Q: A tyrosine sits amid the strands and loops of this site on aspartate kinase from Candidatus Marinimicrobia. How does the 67-residue starting minibinder meet it?

Target: MKERVGGILIEEELMFILLLSGRDEPDWAGAILSKFAAQGLGVNFISETPDANGGANMSVAVKLEDEYSLQAALDEIQELYGNIIIRKIHPTCLITVYGPHFKERQGLAARAFRTLGLHGINILGISTSISSITCVLHQNQLANAQAALREVFELP

Starting binder: SSELSGQLFEVRQEADSALEKAGGEPKDEQFYDALDKFVQEYNKVSGDERLEAIEAFREKLEEIASQ

Structure prediction before any mutation:
């Protein structure tokens, strides 16, 4: 039985940036995001997690409209955190499912992620909220991901 | 466009905040009706026209949060 949702939003042609082995300090995420903001770069996705060595990893998706502004921000980040490893993945996309029940429906996000996995779709990043779930994907998997999610969700 | 960049992420955060402030029915229903309309309008257009859909949704979120 399919779950009813409010719809799907798609953002395409994104650069997904991995900022690896950063410092686990209270303000490092803010410092990073300030460098993006200083260059006028809007952030489409953010996730942060501790790493295995006492540091932290952050991932960020941005719309690539100005390569020079992006590179300037990344250069400043590299100078600030000399040991950080920066990886870029492009083109990527975000697929967001908006639903009234993610807060109240245990396991709904897990069903969505499991279905994507069963269709061989590699999820690069995950974010969940009260009203939505967002997956970062390689853009060449977007059509397959949409089809897979329609097996789980009834769209309006 | 550079004006659209990042605004969808920001409006998602604003929507979560509005939903937390709304509480039970009927505010929850108003929120999801507004969200459904936003998704439909956003998907009907492209480029900078999506900024209008985002701003209309923001206005609705403010109305819901202030009730």

A: That tyrosine is target Y98, and binder R12, L35 and V39 lie against it. The binder's first helix also reaches target E11, N44 and I130, while its second runs past target L9 and P100. All structures and binding outcomes here are computed estimates, with none measured. Each mutant is built on the incumbent, the best design so far, and its mutations are kept only if it ranks higher.

Q: What do G23E and D28E do to the binder?

A: This mutant ranks far higher than the start and becomes the incumbent. Neither old residue has a steady target contact. E28 in helix 2, one methylene longer than aspartate, reaches target H101, while loop residue E23 sits near the like charge of target E104. Binder R12 trades its hydrogen bond to the target N44 backbone for bonds to target Y98 and T134, and binder Y32 bonds to the target H101 backbone. These gains may outweigh the repulsion, but neither mutation can be credited alone.

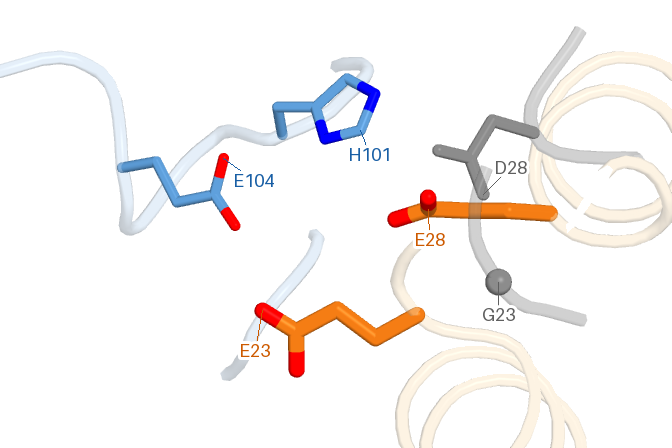
D28E and G23E near target H101 and E104, with old side chains gray, new ones orange and target residues blue. Throughout, dashed lines are the polar contacts of just the one model drawn; the text goes by what most predictions agree on, which may be fewer bonds.

Q: How about F9L with V39A?

A: The pair scores far below the incumbent. In helix 1, F9 spans target V43, N44 and I46, whereas leucine touches only N44. In helix 2, trimming V39 to alanine keeps target L9 but gives up target G7 and Y98. Both smaller side chains probably leave the strands less well covered.

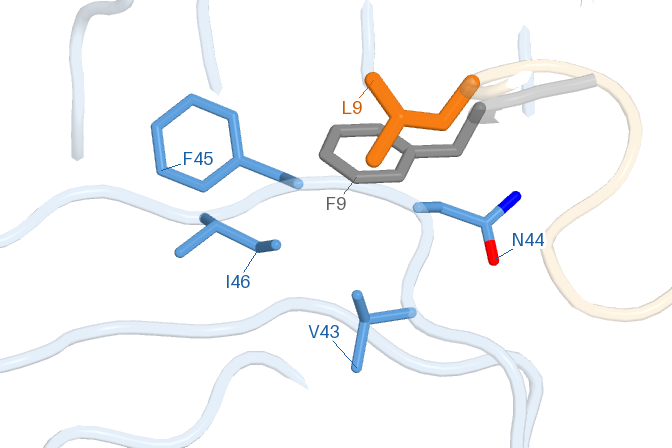
F9L beside target V43, N44, F45 and I46.

Q: And L19I with E29D?

A: They are predicted to be neutral, so the incumbent stays. Either isomer at binder position 19 in helix 1 rests against target I130. Shortening E29 in helix 2 removes a hydrogen bond to target H101, which suggests that bond contributes little.

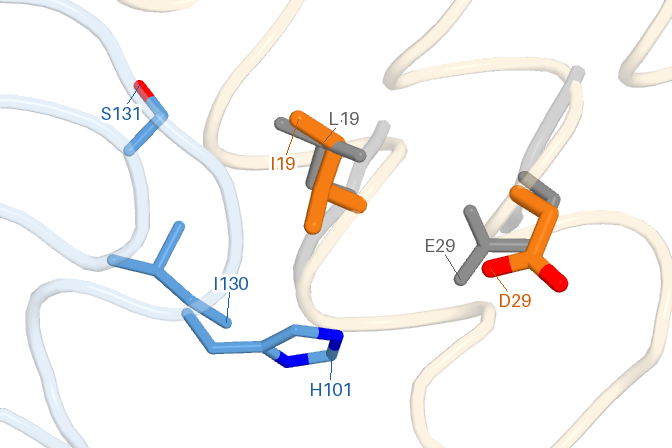
L19I and E29D with target H101, I130 and S131.

Q: What happens with D36F and N43Q?

A: The mutant is superior by the score, and both helix 2 mutations carry forward. D36 only grazes target G6 and P100, but phenylalanine lies against target G6, Y98, G99 and P100. Glycines leave the backbone exposed, offering a plausible bed for a flat ring. N43 hydrogen-bonds to the target I8 backbone; the longer Q43 bonds to that of target I10 and contacts target I8 and L9. Binder Q40 also picks up target G6 and P156, so the benefit may have several sources.

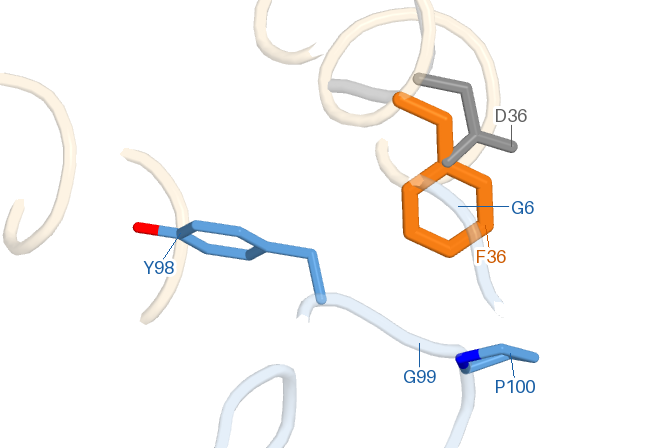
D36F with target G6, Y98, G99 and P100.

Q: What of G24S, P26S, F31Y and E63A together?

A: This combination ranks higher and takes over as incumbent. Position 24 lies in a binder loop, 26 and 31 in helix 2, and 63 in helix 3, and none holds a steady target contact before or after. Elsewhere, binder F9 gains target F45, and binder S5 and R12 bond to the backbones of target G42 and N44, while the first two binder residues lose hydrogen bonds. The binder may settle differently, but direct contacts do not explain the result.

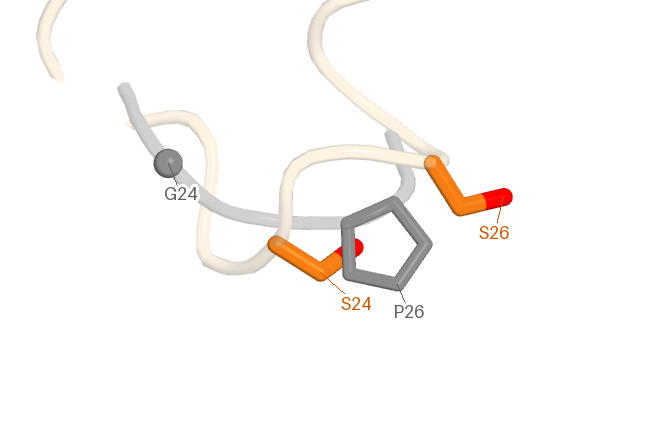
G24S and P26S, with the old binder overlaid on the new pose and no target residue near enough to draw.

Q: How do S1P and L19N fare?

A: They are predicted to be strongly deleterious. In the incumbent, terminal S1 just brushes target E65, and L19 makes a hydrophobic contact with target I130. The mutant cannot be placed reliably on the target, so its contacts are unknown. Polar asparagine may be a poor partner for isoleucine, though the proline could also contribute.

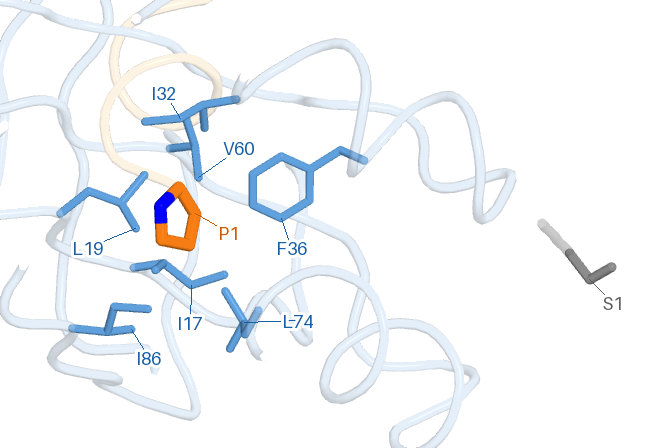
S1P, with the mutant overlaid on the earlier pose and target I17, L19, I32, F36, V60, L74 and I86 drawn.

Q: What about R12E with E28L?

A: This mutant ranks far lower. R12, in helix 1, forms a salt bridge with target E11, hydrogen-bonds to the target N44 backbone and leans on target Y98, whereas binder E28 now scarcely meets target H101. Again the prediction gives no dependable placement. The charge reversal is the likelier cause, since it would put an acid beside target E11.

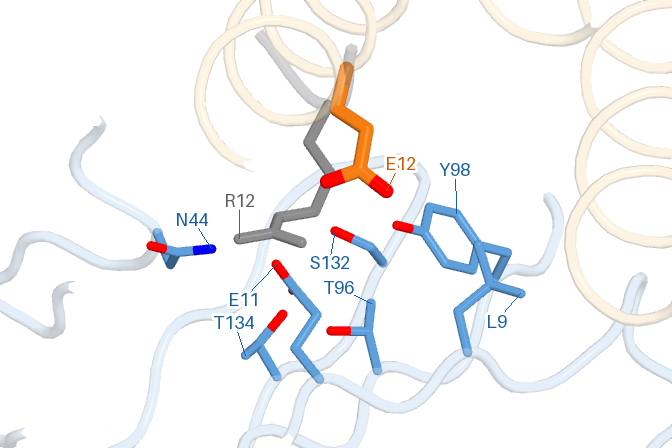
R12E, overlaid on the earlier pose, among target residues including E11, N44 and Y98.

Q: And L8F with F36Y?

A: The result is greatly inferior by the score. L8 in helix 1 touches target L9 and E11, but phenylalanine keeps only L9. Tyrosine at binder position 36 retains target G6 and G99 while losing target Y98 and P100. Both residues grow yet contact less, which suggests that shape matters here and that even an added hydroxyl may be hard to accommodate.

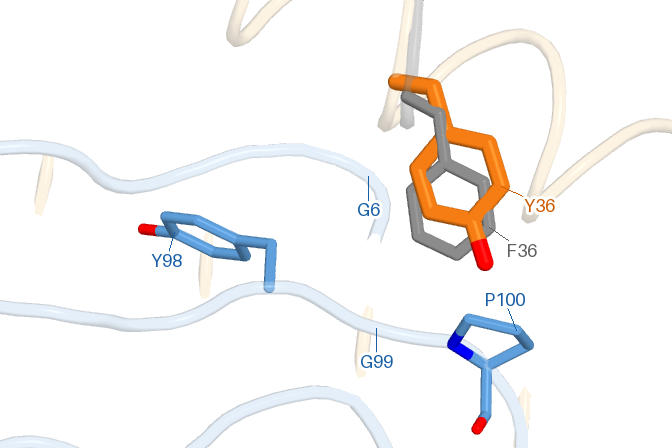
F36Y beside target G6, Y98, G99 and P100.

Q: What do R12N and F36W give?

A: They score below the incumbent. N12 still touches target Y98 and hydrogen-bonds to it, but this short, neutral residue loses arginine's links to target E11 and N44. W36 keeps target G6, G99 and P100 and exchanges target Y98 for V5. Either the missing charge pair or the shifted ring could account for the drop.

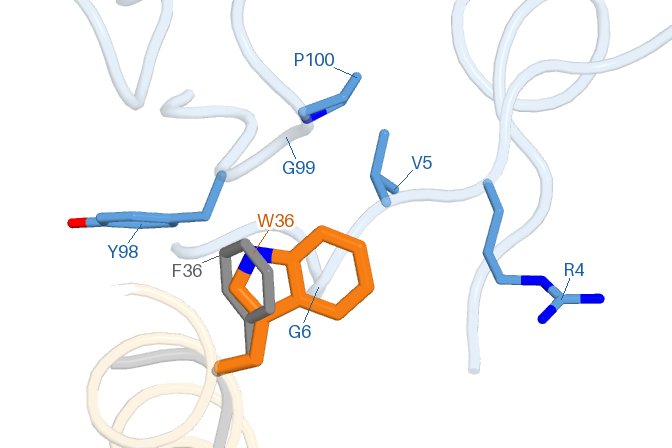
F36W with target R4, V5, G6, Y98, G99 and P100.

Q: Suppose the binder takes G6S, R12Q, Q40Y and Y42M?

A: That set is predicted to be deleterious. S6, in the opening loop, makes firmer contact with target G42 than glycine does, and M42 in helix 2 keeps the tyrosine's contact with target L9. However, Q12 engages only target Y98, and Y40 in helix 2 gives up both glutamine's hydrogen bond to the target G6 backbone and its contact with target P156. The losses at those two positions seem the likeliest explanation.

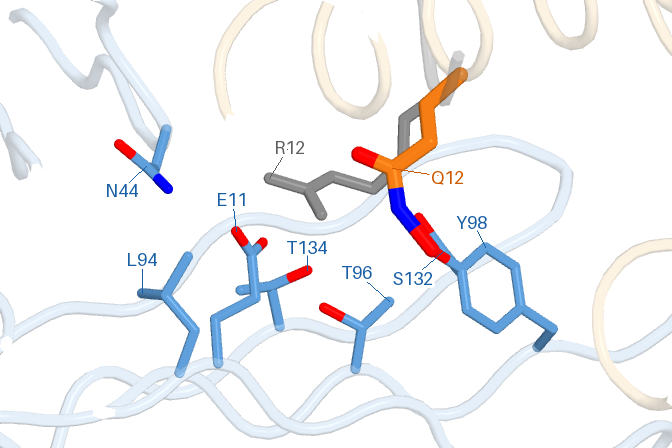
R12Q among target residues including E11, N44, Y98 and T134.

Q: Where do S1G and F38W rank?

A: Far lower than the incumbent. G1 forms a backbone hydrogen bond to target E65, which serine hardly reaches, and W38 in helix 2 meets target Y98 where phenylalanine has no steady contact. Meanwhile binder R12 loses its salt bridge with target E11, and binder L8 leaves target L9. The bulky indole may win its contact by disturbing more valuable ones nearby.

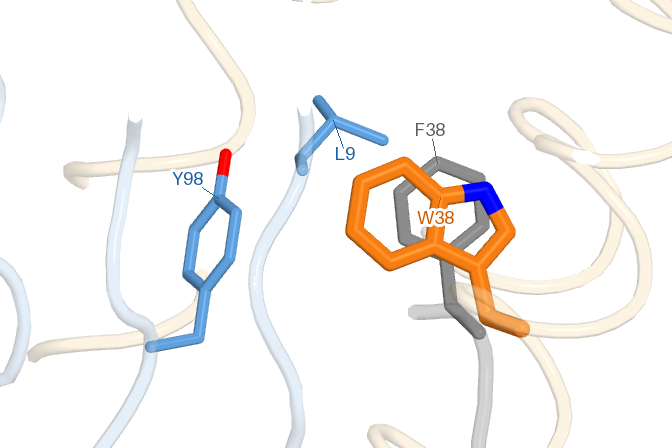
F38W beside target L9 and Y98.

Q: How does L35K with F36R compare?

A: It scores far below the incumbent. K35 in helix 2 keeps leucine's contact with target Y98 and adds a hydrogen bond to target S131. Of the patch that F36 covers, R36 retains only target G6. Burying charged groups costs them their hydration, and neither gains a salt bridge in return, so this surface probably suits the nonpolar pair better.

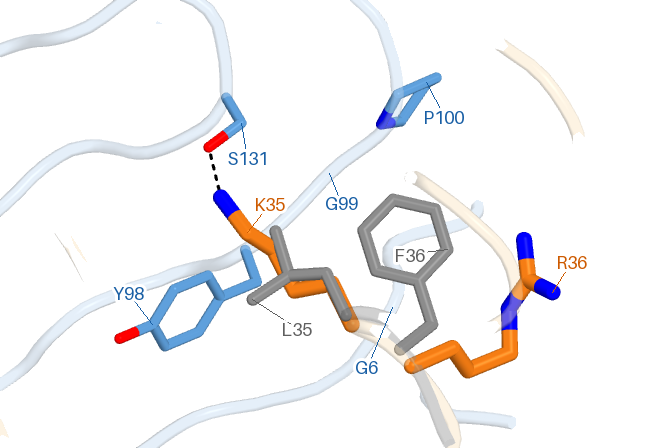
F36R and L35K with target G6, Y98, G99, P100 and S131.

Q: What if R12Q comes with G6L?

A: The prediction is strongly deleterious. Binder G6 skims target G42, V43 and N44, and leucine, for all its size, skims only G42. Q12 has just a hydrogen bond to target Y98 in place of arginine's network, and binder F9 loses target F45. The fall is larger than in the earlier R12Q mutant, suggesting that the accompanying mutations matter too.

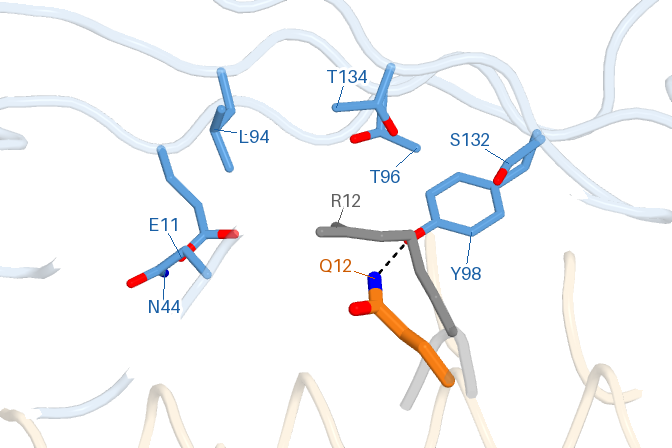
R12Q with nearby target residues including E11, N44, T96 and Y98.

Q: And S2R, G6T, R12T and L35M?

A: This mutant is inferior by the score. In the opening loop, R2 loses serine's faint contact with target E65, and T6 stays marginal. M35 keeps target Y98 and adds target S131. T12, though, hardly reaches target Y98 and has no link to target E11 or N44, a loss that the methionine apparently cannot offset.

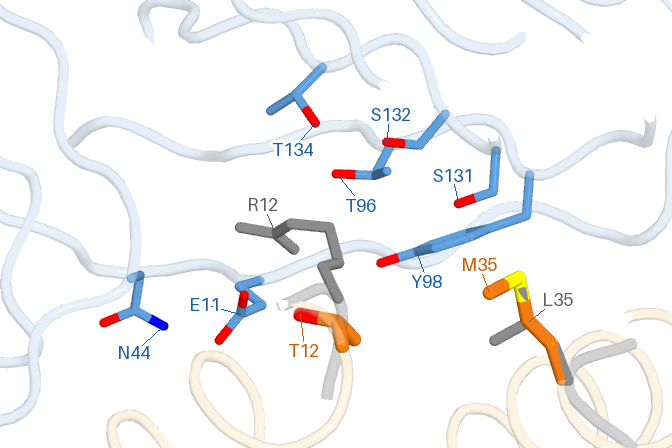
R12T and L35M near target residues including E11, N44, Y98 and S131.

Q: What comes of S2Q, R12L, L19I and E28S?

A: Together they rank lower. Q2 gains target L41 and a hydrogen bond to the target K63 backbone. I19 preserves the contact with target I130, and S28 is as peripheral to target H101 as glutamate is. L12 lies against target Y98, as arginine does, but its side chain cannot bond to target E11 or N44. Hydrophobic contact alone seems insufficient there.

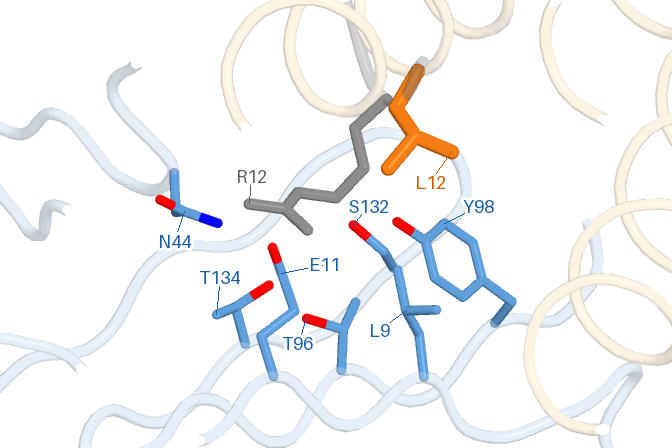
R12L among target residues including L9, E11, N44 and Y98.

Q: How about L8R with R12Y?

A: The pair scores far below the incumbent. R8 keeps leucine's contacts with target L9 and E11 and takes over the salt bridge to E11, while Y12 retains only target Y98. In binder helix 2, Y32, V39 and Q40 also lose contacts. A salt bridge moved one helical turn apparently does not replace the original arrangement.

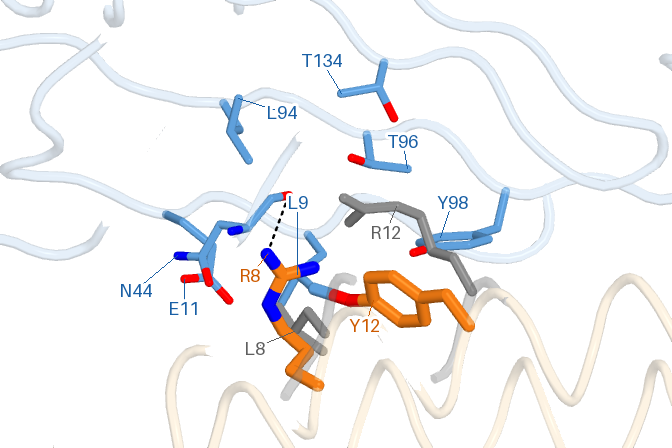
R12Y and L8R with target residues including L9, E11, N44 and Y98.

Q: And L8A with R12P?

A: They are predicted to be strongly deleterious. A8 loses target L9 and only grazes target E11. P12 touches target Y98 but makes none of arginine's polar bonds. Proline also lacks the backbone amide hydrogen that a helix uses, so it may destabilize helix 1.

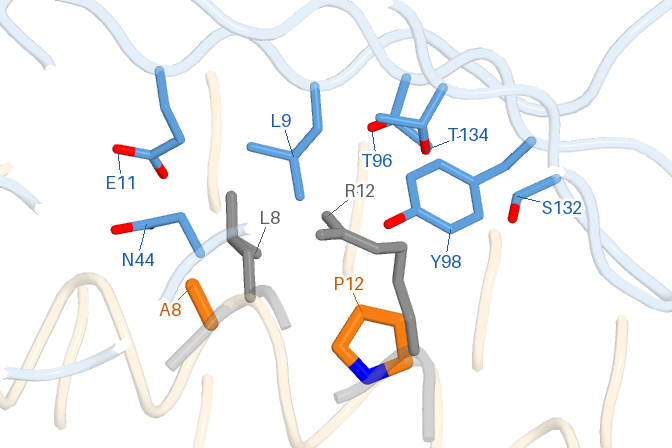
R12P and L8A near target residues including L9, E11, N44 and Y98.

Q: Which design is best overall?

A: It is the incumbent carrying G23E, G24S, P26S, D28E, F31Y, D36F, N43Q and E63A. It ranks far higher than the start, and its interface is predicted with confidence.

Final binder: SSELSGQLFEVRQEADSALEKAESESKEEQYYDALFKFVQEYQKVSGDERLEAIEAFREKLEAIASQ

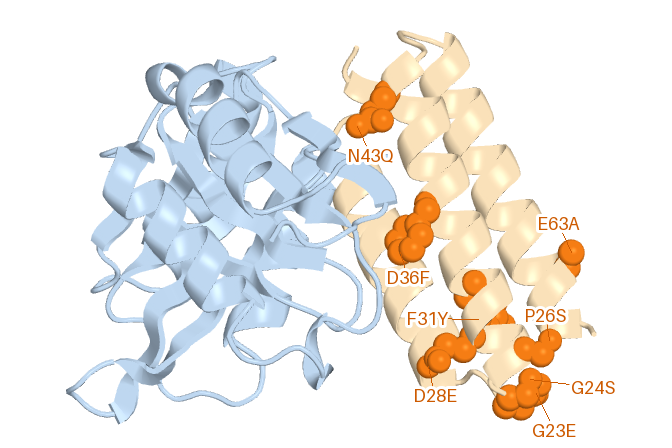
The whole final complex, with the target pale blue, the binder pale orange and side chains that differ from the start as orange spheres.

Q: So what does this target want from a binder?

A: On helix 1, the predictions favor arginine at position 12, whose length and charge let it join target E11, N44 and Y98. Every mutant replacing it ranks lower, although each carries other mutations too. Around it they favor L8 against target L9 and E11, aromatic F9 over target N44, F45 and I46, and leucine or isoleucine at 19 against target I130. Binder D16 hydrogen-bonds to target S129 and S131, but no mutant tests it.

On helix 2, they favor nonpolar L35, F36 and V39 around target Y98, with the phenyl ring extending over target G6, G99 and P100. Binder Y32, Q40 and Q43 flank that patch with hydrogen bonds to the target backbone. Glutamates at binder positions 23 and 28 are favored as a pair, despite little direct contact.

The changes to avoid, judging from combined mutations, are replacing R12, shrinking binder residues 8, 9 or 39, making 19 polar, charging 35 and 36, and adding aromatic bulk at 8, 36 or 38. A new contact is generally not predicted to pay for disturbing those around target Y98 and E11.